Designing a minibinder against regX3

The binder covers a patch of the sensory transduction protein regX3, from Pirellulaceae, made of one face of a helix near the start of the chain, the loop leading into it, and a neighboring loop and helix tip from much later in the sequence. Nonpolar side chains occupy the middle, with arginines and lysines around the rim.

The target sequence, which may be a single domain of the protein: MSAPLILIAEDNPGLARVLSYKLRASGFQTSVANDGTAAWQQFQDCQPDAVLSDHEMPGMTGVELCEQIRRSTTHAGVPFILVTGRQLELQATGIVEQLDIQALFAKPFSPKDIVRTLQQCLPSNVTPATPLS

The starting binder, 75 residues in three helices: NNDDEAKEMKEIFEELKKEFKNDKYNPEFWFELFKDIYEDFMEEGEASDEDKREIRRMFERIKKIFEDIIKERAQ

All structures here are computed, and every verdict on binding is a prediction drawn from a modeled interface, not a measurement.

At the start, the binder's first helix runs along the target's N12, G14, R17, V18, Y21 and R24. Its second helix covers the target's L15, P108, F109 and P111 and continues past V18 and Y21 to K22. All mutations are in the binder, and each mutant is built from and compared with the best design so far, the incumbent.

The first mutant combines E15D, N26W and F29W. E15 lies against the target's G14, N26 sits in a loop with no lasting contact, and F29 rests on the target's L15, P108 and F109. Predicted binding is essentially unchanged, so the starting design stays. D15 pairs with the target's R17, both tryptophans reach its K107 and P108, and W29 hydrogen-bonds to its F109 backbone. The added contacts bring no clear net gain.

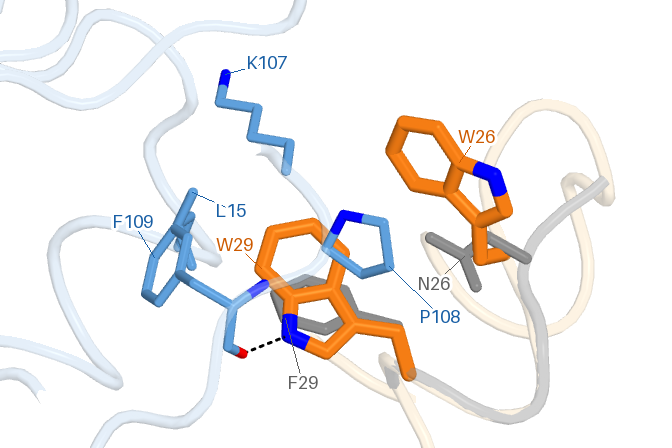
F29W and N26W beside the target's L15, K107, P108 and F109, with old side chains gray, new ones orange and target residues blue. Each close-up shows one of several predicted models, with close polar atoms joined by dashes; the text follows the consensus of the predictions, so the two can differ.

Next, F29W comes with D40T and I70E. F29 sits on the target's L15, P108 and F109, D40 forms a salt bridge with its K22, and I70, in the third helix, is off the interface. Predicted binding is improved, and all three are carried forward. W29 again adds the target's K107 and a hydrogen bond from its indole, which phenylalanine cannot offer. T40 hydrogen-bonds to the target's K22 and leans on Y21. Either could help, but neither is tested alone.

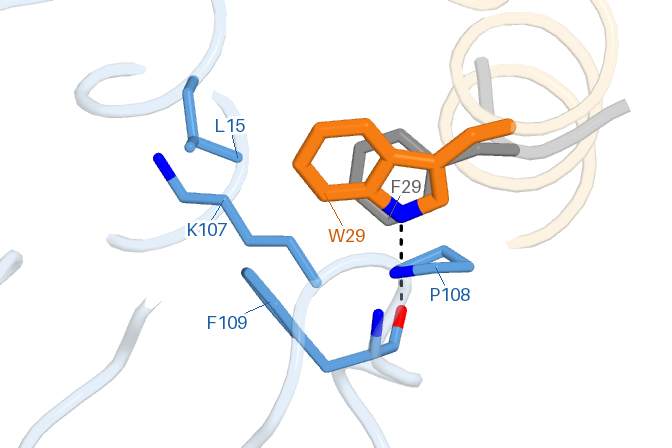
F29W with the target's L15, K107, P108 and F109.

I37V shortens a side chain touching the target's V18, Y21 and K22, while R57D changes a third-helix position with no steady contact. The pair improves predicted binding and joins the incumbent. V37 retains the target's V18 and Y21. A smaller side chain may fit more easily, or the added negative charge may suit this positive patch; the contacts do not say.

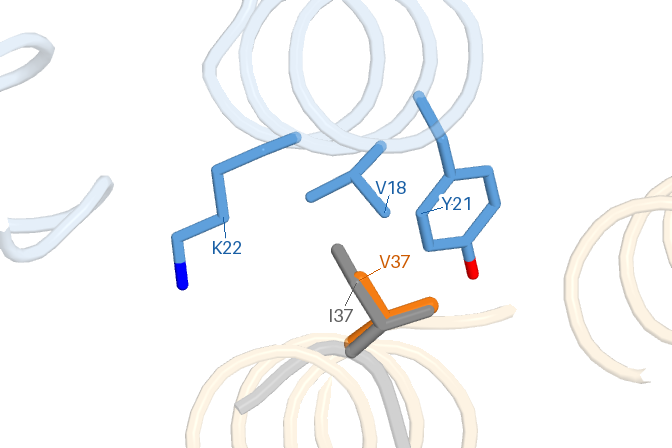
I37V with the target's V18, Y21 and K22.

E5D, E11D and D36N alter three acids. E5 hydrogen-bonds to the target's Y21, E11 pairs with its R17, and D36 lies along its K22 and K112, forming a salt bridge with K22. Predicted binding is reduced, and the mutant is dropped. D11 keeps its salt bridge, but D5 only grazes the tyrosine and N36 offers the lysine just a hydrogen bond. Lost reach and lost charge are both plausible causes.

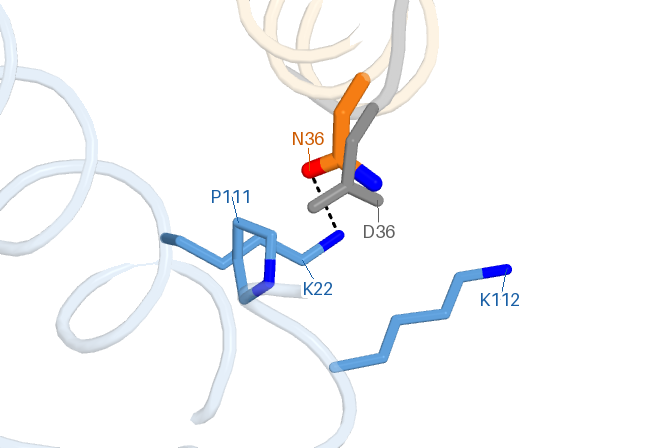
D36N with the target's K22, P111 and K112.

M9V swaps a first-helix methionine that rests on the target's Y21. This leaves predicted binding about the same, and M9 stays. Valine still meets the ring, suggesting that a shorter nonpolar side chain suffices.

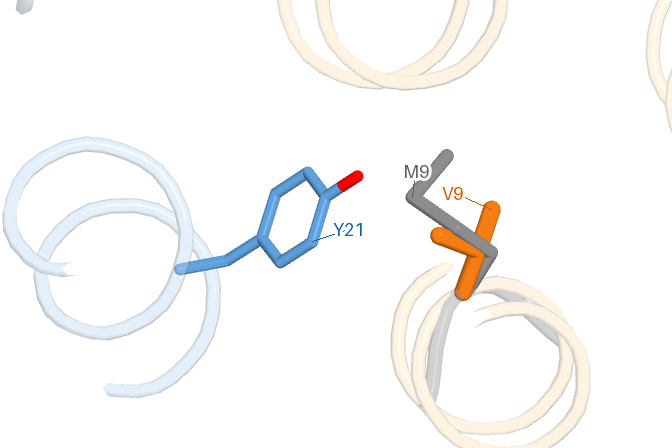
M9V with the target's Y21.

E5I, E8D and E15K all fall on the first helix. E5 hydrogen-bonds to the target's Y21, E8 touches that ring and pairs with R24, and E15 lies on G14. Predicted binding is sharply reduced, and none is kept. I5 contacts the tyrosine without a hydrogen bond, D8 switches to the target's R17, and K15 scarcely reaches G14. The binder's M9 and I12 leave the target's Y21 and its L16 leaves V18, which suggests the helix has shifted.

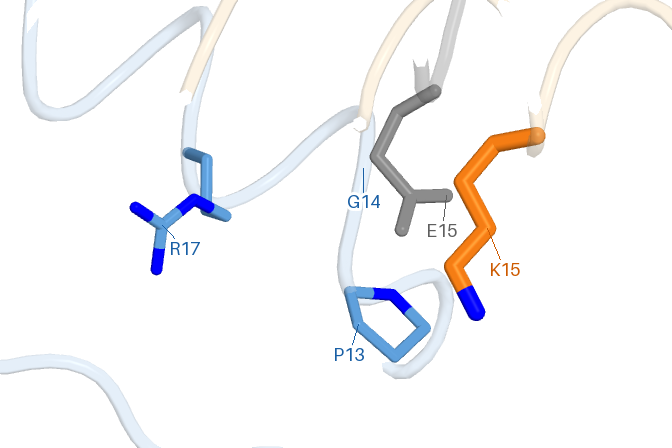
E15K with the target's P13, G14 and R17.

In the next mutant, L16K replaces a leucine on the target's V18, E19V removes a hydrogen-bond partner of its N12, and F41N changes a ring that brushes its Y21. Predicted binding is greatly reduced, and the mutant is discarded. No reliable bound arrangement emerges, so new contacts cannot be read. Putting a charge against a nonpolar valine is one possible cause.

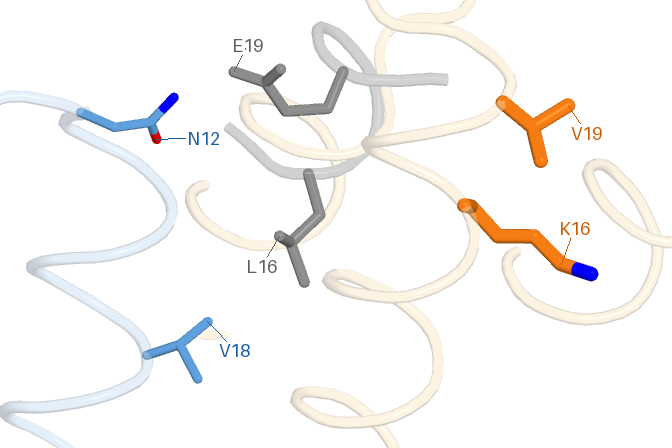
L16K and E19V, overlaid on the earlier design's pose, with the target's N12 and V18.

L16V, D36N and E39K follow. L16 covers the target's V18, D36 pairs with its K22, and E39 lightly touches its K112. With predicted binding reduced, the incumbent holds. Neither V16 nor K39 makes steady contact, and N36 again trades a salt bridge for a hydrogen bond. Valine may be too short, and the charge changes probably suit the target's lysines poorly.

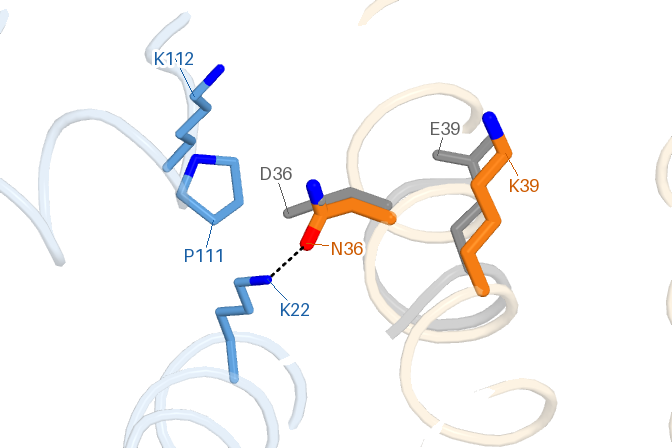
D36N and E39K with the target's K22, P111 and K112.

E15L, on its own, replaces the glutamate over the target's G14. Predicted binding is effectively unchanged, and E15 remains. Leucine spreads across the target's P13, G14 and R17, so the acid seems dispensable, though the broader contact earns nothing clear.

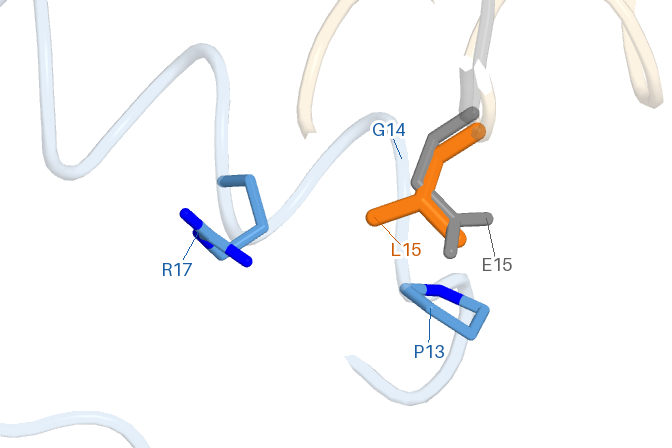
E15L with the target's P13, G14 and R17.

D3E and K7R change two first-helix residues with no regular target contact. There is no real change in predicted binding, and neither is adopted here. Both keep their charge and stay clear of the target, which likely explains it.

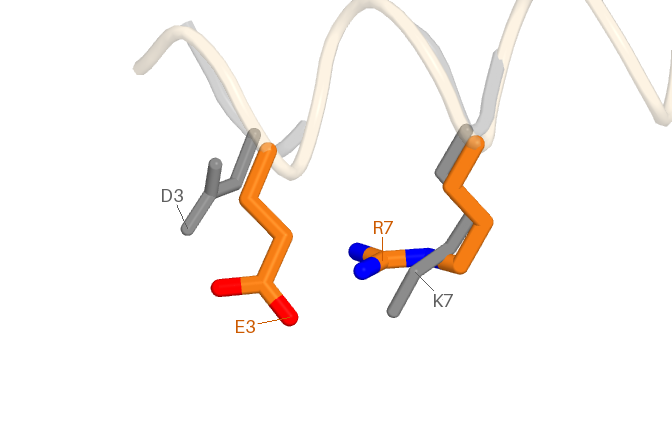
D3E and K7R, with no target residue near enough to draw.

Then come E5L, D36Y and E39G. E5 hydrogen-bonds to the target's Y21, D36 pairs with its K22, and E39 skims its K112. Predicted binding is heavily reduced, and the mutant is set aside. It has no dependable modeled position on the target. Losing three acids, adding a bulky ring and placing a flexible glycine in a helix could each contribute.

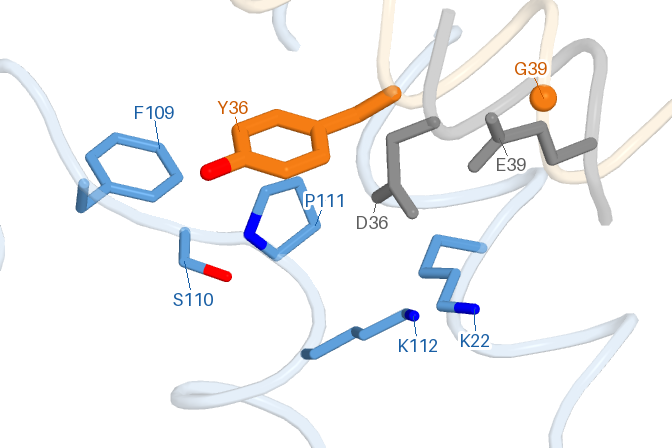
D36Y and E39G with the target's K22, F109, S110, P111 and K112.

K7R returns with N22K and F34L, all at binder positions without steady target contact. Predicted binding is improved, making this the incumbent. The new residues also stay off the target, but the binder's E11 settles against the target's R17 and V37 regains the target's K22. The effect may be indirect, through how the helices sit together; the contacts do not identify the mutation responsible.

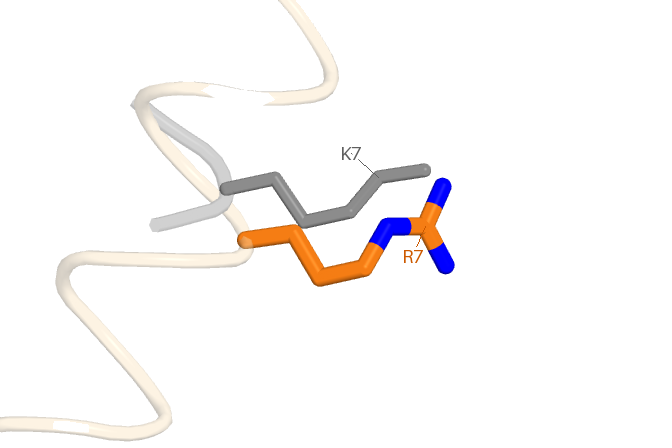
K7R, with no target residue close enough to be shown.

E44K reverses a charge on the second helix, where the glutamate just brushes the target's A25 and L132. This single mutation improves predicted binding and is kept. K44 itself only grazes the target's A25, while the binder's E5 gains contact with the target's Y21, T40 gains contact with its K22, and E11 loses some with its R17. A small repositioning may be at work, but the cause is unclear.

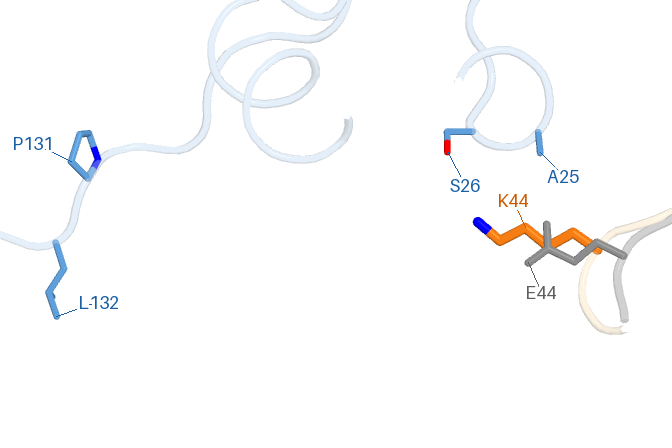
E44K with the target's A25, S26, P131 and L132.

E8M, E15I and L16E come next. E8 forms a salt bridge with the target's R24, E15 lies on its G14, and L16 now covers both G14 and V18. Predicted binding is reduced by a wide margin, so the incumbent stands. M8 moves to the target's Y21, I15 to R17, and E16 keeps only G14. Hydrogen bonds to the target's Y21 and N12 also disappear. Losing the salt bridge and the nonpolar cover on V18 probably both hurt.

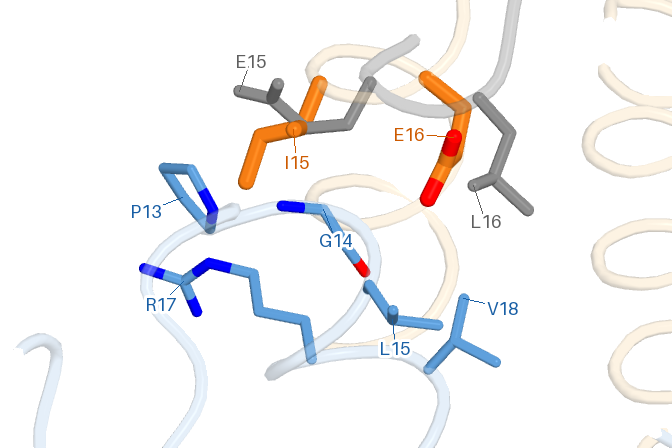
E15I and L16E with the target's P13, G14, L15, R17 and V18.

E11W, E15T and W29F change the partner of the target's R17, the residue over its G14, and the tryptophan bonded to its F109 backbone. Predicted binding is reduced, and they are not retained. W11 lies across the target's P13, G14 and R17 with no salt bridge, T15 hardly meets G14, and F29 keeps the tryptophan's neighbors without its hydrogen bond. Ring contacts apparently do not make up for the lost polar ones.

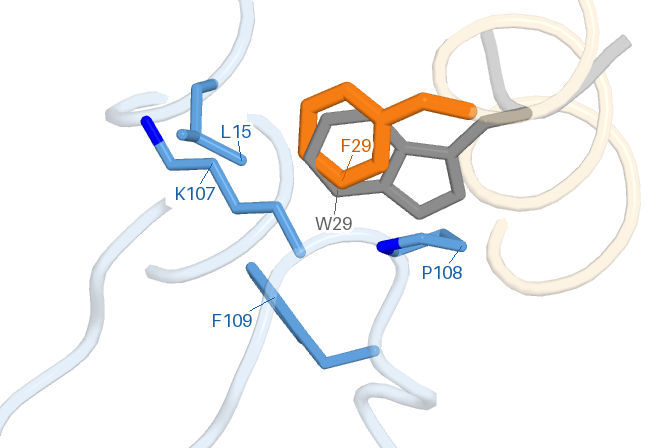
W29F with the target's L15, K107, P108 and F109.

E5D, L16E and E19V are tried together. E5 and E19 hydrogen-bond to the target's Y21 and N12 respectively, and L16 covers its G14 and V18. The result is strongly reduced predicted binding, and the incumbent stays. D5 scarcely reaches the tyrosine, E16 lets go of the target's V18, and V19 has no steady partner. The first helix seems to lose its hold at both ends and in the middle.

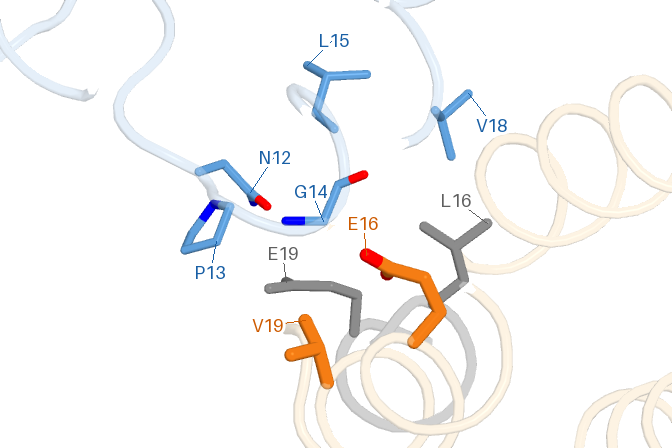
L16E and E19V with the target's N12, P13, G14, L15 and V18.

W30Y and L33A shrink second-helix residues that rest on the target's L15 and P111 respectively. Predicted binding is steeply reduced, and both are rejected. Y30 keeps the target's L15 and hydrogen-bonds to its N12, and A33 still touches P111. However, the binder's E19 loses its bond to the target's N12, and W29 loses both the target's L15 and its bond to F109. The larger side chains may be needed to seat this helix.

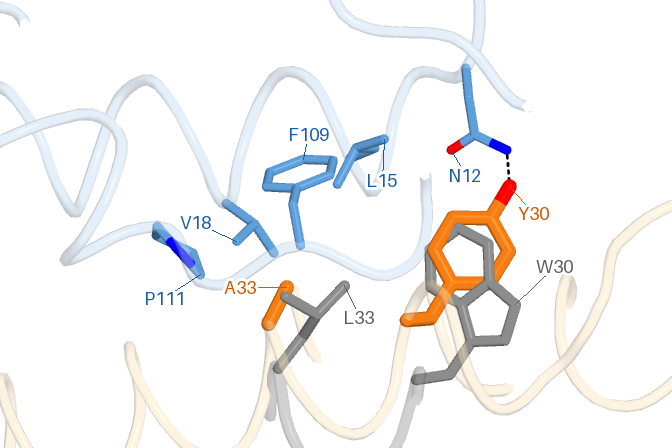
L33A and W30Y with the target's N12, L15, V18, F109 and P111.

E15F puts an aromatic ring where glutamate meets the target's G14. Predicted binding is reduced, and the glutamate stays. F15 reaches the target's N12, G14 and L15, while the binder's L16, E19 and W29 lose contacts with those same residues. Since leucine is tolerated here, the ring probably crowds out its neighbors.

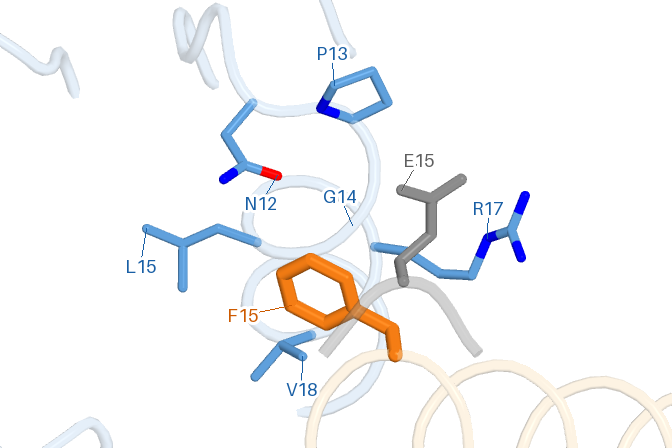
E15F with the target's N12, P13, G14, L15, R17 and V18.

The best design overall is the incumbent established by E44K. It carries K7R, N22K, F29W, F34L, I37V, D40T, E44K, R57D and I70E, its modeled interface is confident, and its predicted binding is greatly improved over the start.

The final sequence: NNDDEAREMKEIFEELKKEFKKDKYNPEWWFELLKDVYETFMEKGEASDEDKREIRDMFERIKKIFEDIEKERAQ

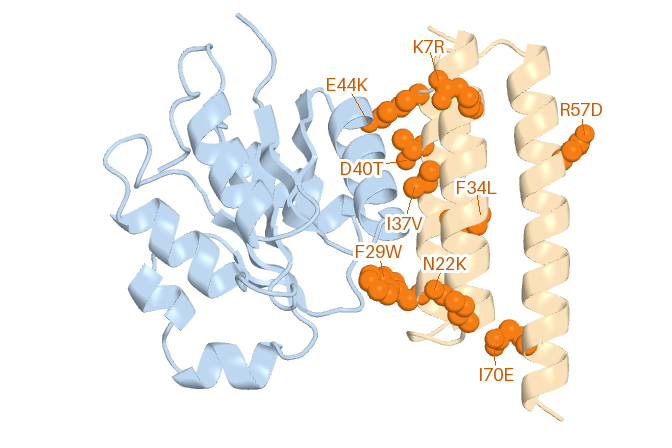
The whole final complex, with the target pale blue, the binder pale orange and side chains that differ from the start as orange spheres.

For this target, the predictions favor a nonpolar center with well-placed polar partners around it. On the binder's first helix, that means nonpolar residues at 9 and 12 against the target's Y21, and leucine at 16 over its V18. On the second, they favor tryptophan at 29 for the target's K107 to F109 loop and backbone, large nonpolar residues at 30 and 33 for its L15 and P111, and compact valine and threonine at 37 and 40 beside its Y21 and K22.

Around the edge, the favored binder has glutamates at 5, 8, 11 and 19 for the target's Y21, R24, R17 and N12, and aspartate at 36 for its K22. Lysine is preferred to glutamate at binder position 44, so more acid is not always better.

The predictions argue against charging or shortening L16, neutralizing D36, shortening E5 or E8, shrinking W30 and L33 together, and placing phenylalanine at 15. Only the last is isolated by a single mutation, so the others are warnings drawn from combinations.